The target is a phosphopantetheine-binding protein from Nocardia abscessus.

Target sequence: MKKRTECGVTAAADQNPGNKGVRMSRQLWTEPFEKILRNYLPFLSVDKKLTPEMNLADHGLDSMATVRLLLDLEDAFAVMIPDHLLSVNTFATPAGLWAVIDSLRDADAVQ

Starting minibinder: SKEELREIVEEIFEEIFEELKRIMLEENEEEDDESREEIEFKILIYLKPFLRPVLDIIEAAAQ

Here is the predicted structure of the unmutated complex.
Amino acid sequence: MKKRTECGVTAAADQNPGNKGVRMSRQLWTEPFEKILRNYLPFLSVDKKLTPEMNLADHGLDSMATVRLLLDLEDAFAVMIPDHLLSVNTFATPAGLWAVIDSLRDADAVQ
Amino acid sequence: SKEELREIVEEIFEEIFEELKRIMLEENEEEDDESREEIEFKILIYLKPFLRPVLDIIEAAAQ
């Protein structure tokens, strides 16, 4: 199972340090983001990988759960998501939601 | 406990959301799933600024 560690480096099987610290096989988002998001996806198996283009509503994110998810993410990342960034498309996929969170926390990190 | 109060508040908001959804969808008589999702999302955005202060008060009161 070396495919992730071998994407851009050596074929030398069991070692992972050759990665240069690049997250080539990791998700676009952080573990806290995924942990919070999975709490609102009851139809997503814990064994199934959360992918960037997954339809969140198909995995159990309903309208009220969307509000609760939004509030939990704002608390966890210490951000306030402005209304103009909140759209039906924002909550359609994990990638769209993370992109908004990431952009807001990057601004906070500059400060 | 603050967890019990949070659950009660969320249940109340869920009931309010469902009632608003029922009223607005009946008035629009929309059959299109995409239009219904847009209406539901607008209701959620309208309710968000009311829910956050209530949850913050519960956190403070449960101390």

All structures and binding outcomes described here were predicted by computation, not measured.

## Trial 1

E10G + E14K + F17D, all in the binder's first helix, was expected to reduce affinity, so the starting sequence remained the working design. Binder Glu10 had formed a salt bridge with target Arg68, while Glu14 and Phe17 had rested against target Met64 and Ser63, respectively. Afterward the model could not place the binder reliably. Losing both a charge pair and an aromatic surface may have been responsible.

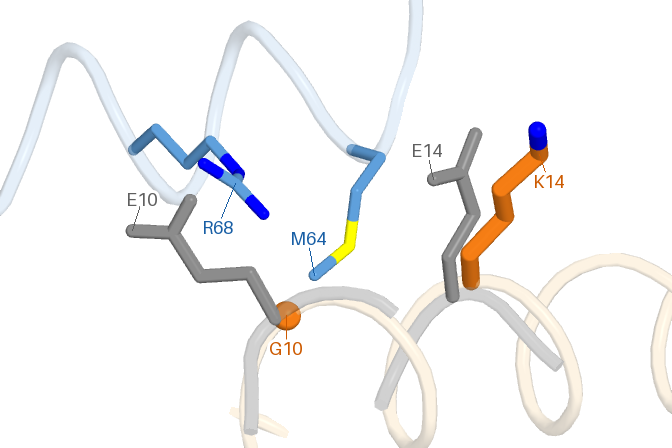
E10G and E14K near target Met64 and Arg68, with old side chains in gray, new ones in orange and target residues in blue. The close-ups each come from a single predicted structure, whose polar contacts are dashed; only those that persist from model to model count as bonds in the text.

## Trial 2

E40L + L51E, in the second helix, gave what was expected to be a weaker binder and was dropped. Binder Glu40 had made no consistent contact, but Leu51 had packed against target Met64 and Val67. The variant had no dependable bound position, possibly because a carboxylate is costly to bury against those nonpolar side chains.

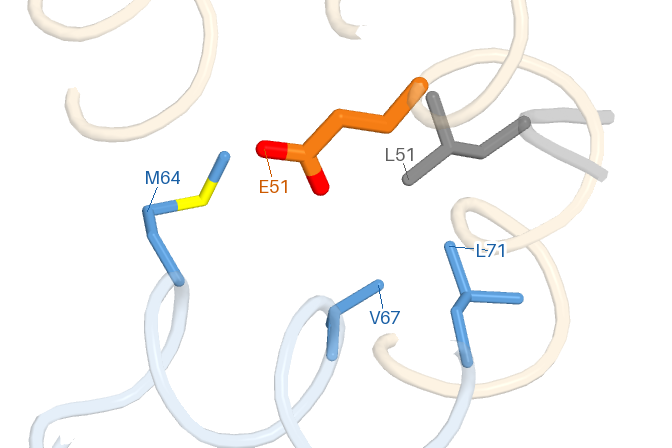
L51E beside target Met64, Val67 and Leu71.

## Trial 3

L44I was expected to enhance affinity and entered the working design. Leu44, in the binder's second helix, had touched target Ser63 and Val67. Isoleucine kept Val67 and traded Ser63 for Thr66, which binder Phe41 now reached too. The two side chains are equal in size and similarly hydrophobic, so the benefit probably came from shape, with isoleucine branching closer to the backbone.

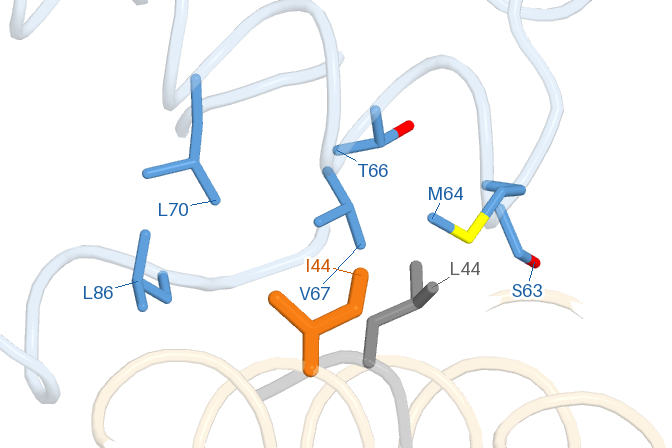
L44I among target Ser63, Met64, Thr66, Val67, Leu70 and Leu86.

## Trial 4

With E10F + K48R + R52Y, the design was expected to be a stronger binder, and all three changes were carried forward. Binder Glu10 had by now only grazed target Met64 and Arg68, whereas Phe10 packed against Arg68 and Leu71. Binder Glu7 picked up a salt bridge to Arg68, although Arg6 also came near that positive charge.

On the second helix, Lys48 had touched target Leu70 and paired with Glu74. Arg48, whose guanidinium can serve several partners, bridged Glu74 and Asp83, hydrogen-bonded to the Ile81 backbone and lay against Leu86. Binder Tyr52 gave up arginine's salt bridges to Glu74 and Asp75 and its bond to the Leu71 backbone, instead packing on Leu71, Glu74 and Met80 and hydrogen-bonding to Glu74. Binder Leu55 also reached Leu71, while Ile44 lost Thr66. Any of the three changes could have contributed.

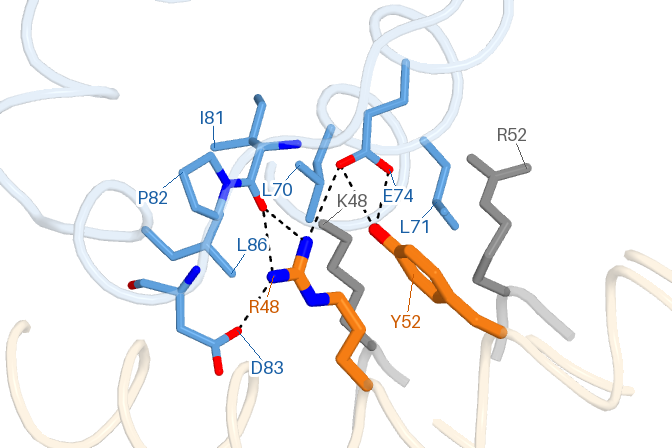
K48R and R52Y with target Leu70, Leu71, Glu74, Ile81, Asp83 and Leu86.

## Trial 5

I16N + E30P made the design more likely to bind, by the model, and was kept. Neither position, one in the first helix and one in a loop, touched the target consistently before or after, and binder Glu37 lost its packing on target Val88. The contacts did not explain the gain.

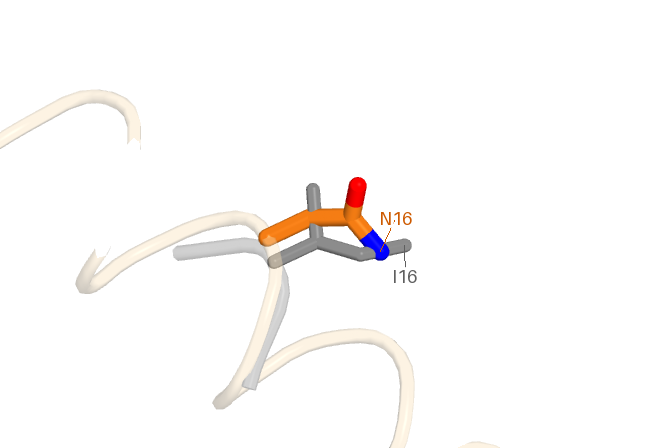
I16N, with no target residue close enough to be drawn.

## Trial 6

E7D + F17Y + I45V was expected to reduce affinity sharply, and the working design stayed as it was. The shorter binder Asp7 lost the salt bridge that Glu7 had made with target Arg68. Tyr17 retained phenylalanine's packing on target Ser63 and Met64 and added a hydrogen bond to Ser63, while Val45 touched target Asp83 and Leu86 as isoleucine had. The missing bridge or the smaller side chain at 45 may have outweighed the new bond.

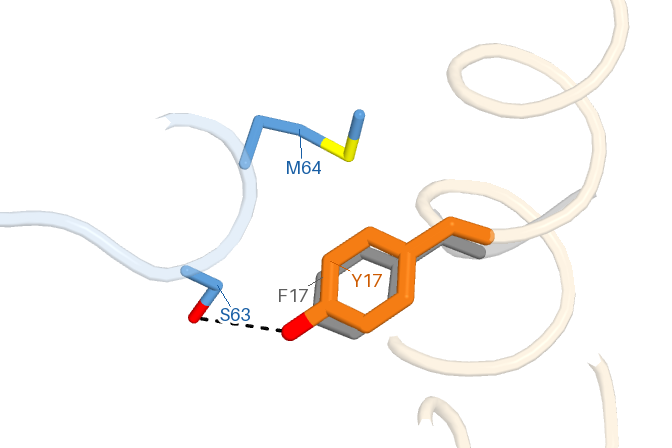
F17Y next to target Ser63 and Met64.

## Trial 7

E37A + V54A, both in the second helix, was expected to yield a stronger binder and became part of the working design. Binder position 37 only brushed target Val88 with either residue, and position 54 had no lasting contact. Alanine favors helices and may have steadied this one, but nothing at the interface accounted for the result.

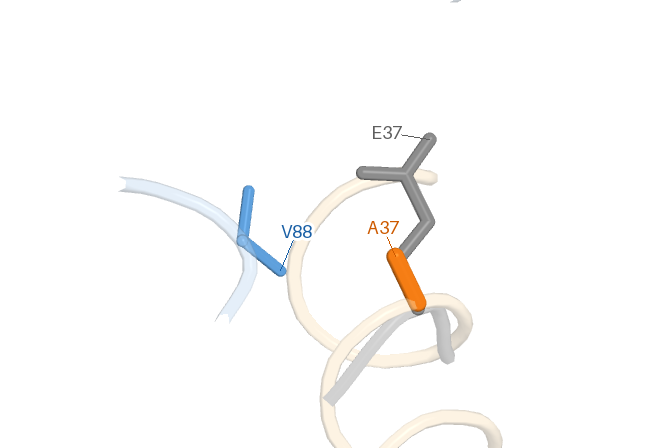
E37A near target Val88.

## Trial 8

E14R + Y52D + A54G left the design far less likely to bind, by the model, and was discarded. Binder Arg14 lay against target Met64 just as glutamate had. Asp52, however, lost all of tyrosine's contacts with target Leu71, Glu74 and Met80, and binder Leu51 replaced Leu55 against Leu71. A short, negative side chain seemed ill suited to a greasy patch bordered by acids. Gly54 made no steady contact but may have loosened the helix.

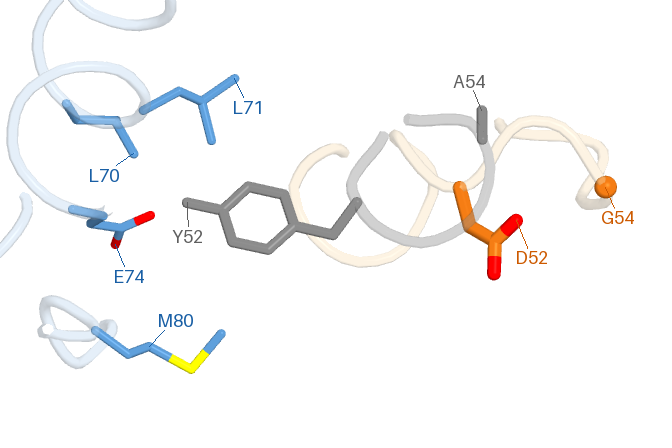
Y52D and A54G with target Leu70, Leu71, Glu74 and Met80.

## Trial 9

The E38Q + L55K variant was expected to be a much weaker binder and was not kept. Binder Glu38 had packed on target Val88, which glutamine hardly reached. Lys55 formed a salt bridge with target Asp75 but abandoned leucine's contact with Leu71. The new charge pair apparently did not make up for the lost packing.

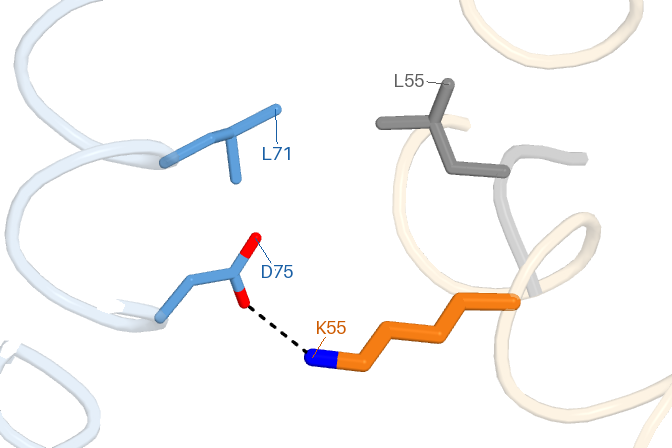
L55K beside target Leu71 and Asp75.

## Trial 10

F13I + R48L + L51F was expected to reduce affinity greatly and was set aside. Binder Phe13 had covered target Met64 and Val67, but isoleucine reached only Met64. Leu48 touched target Leu70 in place of arginine's whole network with Glu74, Ile81, Asp83 and Leu86. Position 51 remained marginal, with phenylalanine just skimming Val67. Removing the partner of two target acids was a plausible cause, though it was not tested alone.

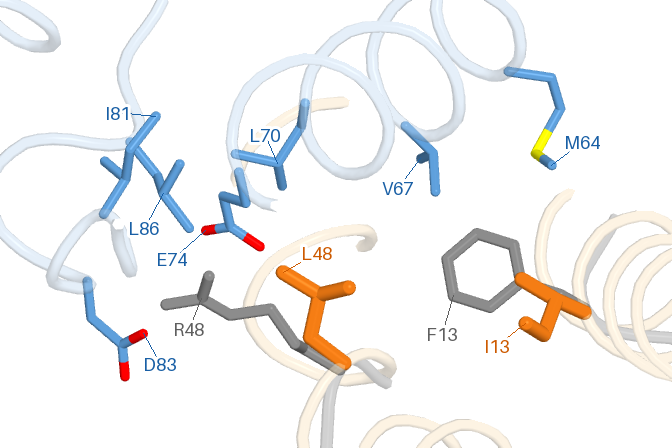
R48L and F13I with target Met64, Val67, Leu70, Glu74, Ile81, Asp83 and Leu86.

## Trial 11

By the model, F10V made binding much less likely, so Phe10 stayed. The binder's ring had packed against target Arg68 and Leu71, and valine scarcely reached either. Binder Glu14 gained a salt bridge to Arg68 and Leu51 met Leu71, while Glu40 went from hydrogen-bonding with target Ser63 to simply touching it. As a single change, this tied the loss to position 10, where valine was probably too short to cover the patch.

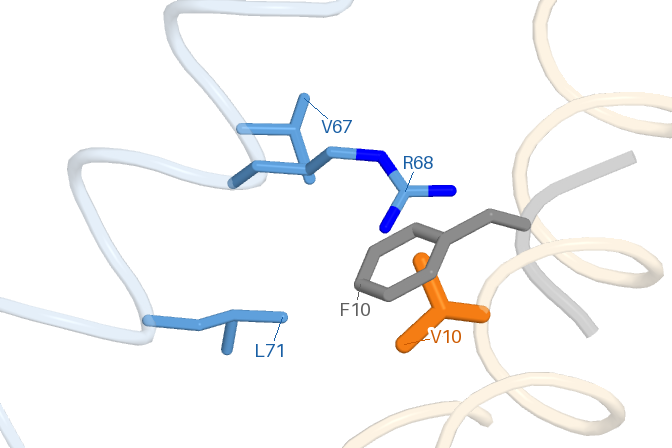
F10V facing target Val67, Arg68 and Leu71.

## Trial 12

I45D + Y52K + L55I produced what was expected to be a far weaker binder, and none of it was retained. Binder Ile45 had packed on target Asp83 and Leu86; aspartate lost Leu86 and put a negative charge beside Asp83. Lys52 kept only a faint contact with target Glu74 from tyrosine's broad footprint, and Ile55 hardly met target Leu71. Repulsion and thinner packing could both have contributed.

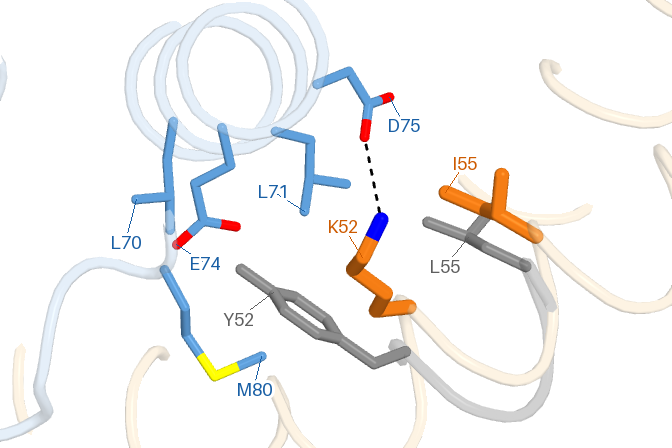
Y52K and L55I near target Leu70, Leu71, Glu74, Asp75 and Met80.

## Trial 13

F17Q + A37L + I45E was expected to reduce affinity by a wide margin and was dropped. Binder Gln17 still touched target Met64 and swapped packing on Ser63 for a hydrogen bond to its backbone, while Leu37 packed on target Val88 more fully than alanine had. Glu45, like aspartate before it, lost target Leu86 and crowded Asp83 with a like charge, a plausible cost. Among other shifts, binder Phe13 lost target Met64 and Glu40 lost its hydrogen bond to Ser63.

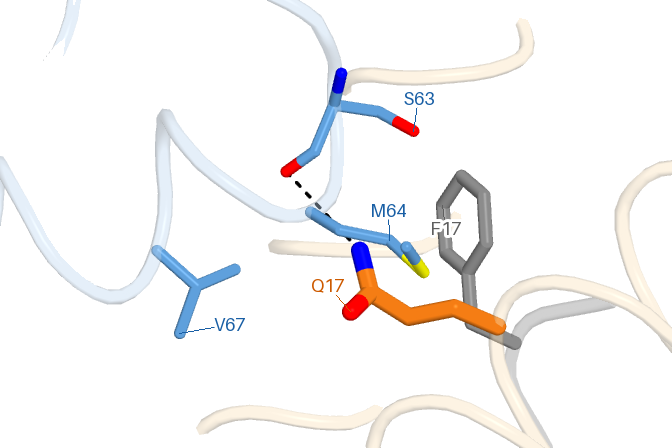
F17Q with target Ser63, Met64 and Val67.

## Trial 14

With F10W + E40R, the design was far less likely to bind, by the model, and the pair was rejected. Binder Trp10 kept target Arg68 and Leu71 and added Val67. Arg40 touched target Ser63 without glutamate's hydrogen bond, and binder Arg48 slipped off target Leu86. Either the bulkier ring or the charge reversal could have been responsible.

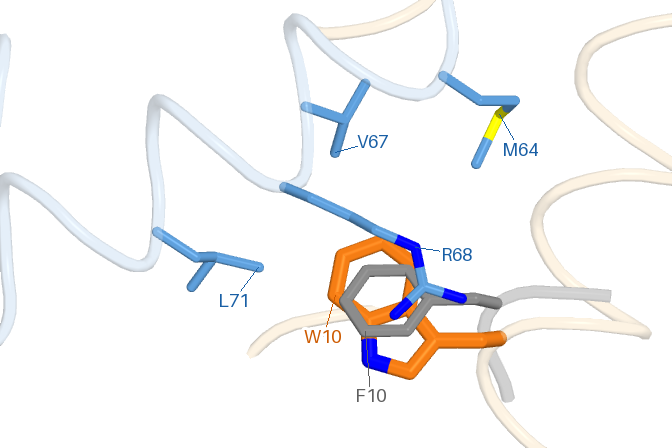
F10W against target Met64, Val67, Arg68 and Leu71.

## Trial 15

E18N was expected to leave affinity about the same and was not adopted. Neither residue at this first-helix position held a contact with the target, which fitted the neutral outcome.

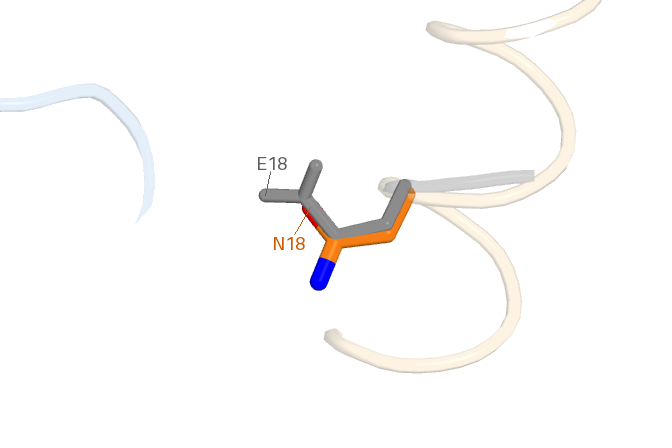
E18N, with no target residue near enough to show.

## Trial 16

I12T + L20E was about as likely to bind as the working design, by the model, and was not carried forward. Both first-helix positions stayed clear of the target, probably explaining why polar replacements were tolerated.

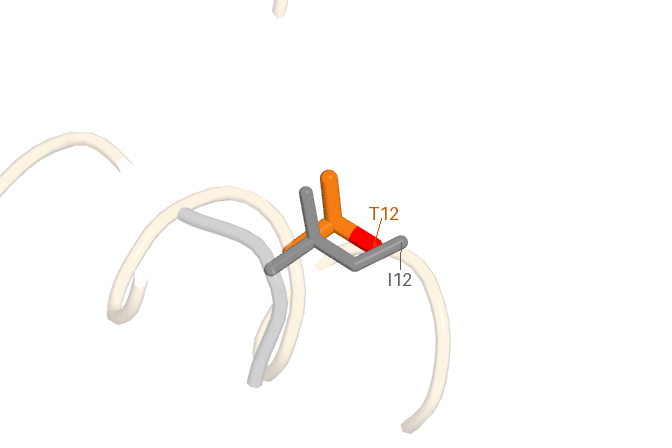
I12T, with no target residue within drawing range.

## Trial 17

R48V + Y52F + L55F was expected to give a much weaker binder and left the working design unchanged. Binder Val48, like leucine earlier, touched only target Leu70. Phe52, lacking tyrosine's hydroxyl, kept target Met80 but lost Leu71 and Glu74, while Phe55 still packed on Leu71. Target Glu74 thus lost both of its polar partners, which likely mattered.

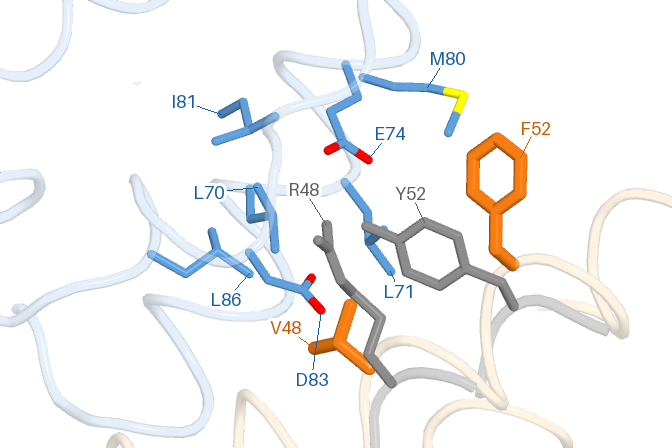
R48V and Y52F among target Leu70, Leu71, Glu74, Met80, Ile81, Asp83 and Leu86.

## What the predictions favored

The best design came from trial 7 and carried E10F + I16N + E30P + E37A + L44I + K48R + R52Y + V54A. It was expected to be a far stronger binder than the start, and its interface was modelled with confidence.

Final sequence: SKEELREIVFEIFEENFEELKRIMLEENEPEDDESRAEIEFKIIIYLRPFLYPALDIIEAAAQ

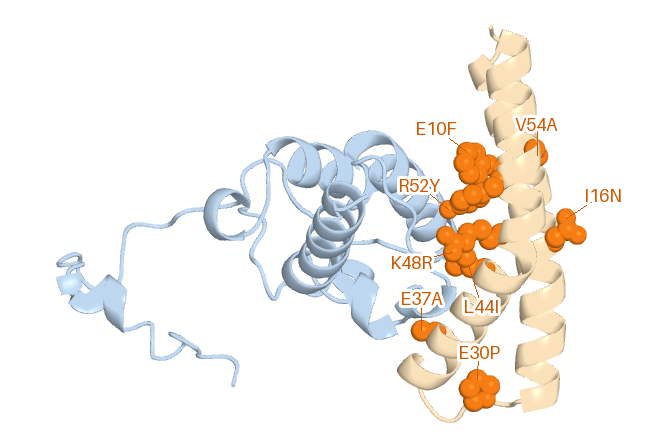
The final complex, with the target in pale blue, the binder in pale orange and side chains that differ from the start as orange spheres.

The predictions favored hydrophobic cover over the target's helical face. Binder Phe10 lay on target Arg68 and Leu71, Phe13 on Met64 and Val67, Phe17 on Ser63 and Met64, Ile44 on Val67 and Leu55 on Leu71. Toward the target's loop, binder Ile45 covered Leu86, and Phe41, which was never varied, spanned Thr66, Leu86, Ser87, Val88 and Phe91. Single changes supported isoleucine over leucine at 44 and phenylalanine over valine at 10; the other preferences rested on combined changes.

At the acidic edge, the predictions favored long side chains that both pack and donate hydrogen bonds: binder Arg48 for target Glu74, Asp83 and the Ile81 backbone, and Tyr52 for Glu74 and Met80. Binder Glu7 and Glu40 supplied polar partners for target Arg68 and Ser63, while positions 12, 18 and 20 tolerated the polar replacements tried.

The features to avoid, going by the variants predicted to be weaker, were acids at binder positions 45, 51 or 52, nonpolar residues at 48, a small side chain at 10, and trading hydrophobic packing for a lone salt bridge or hydrogen bond.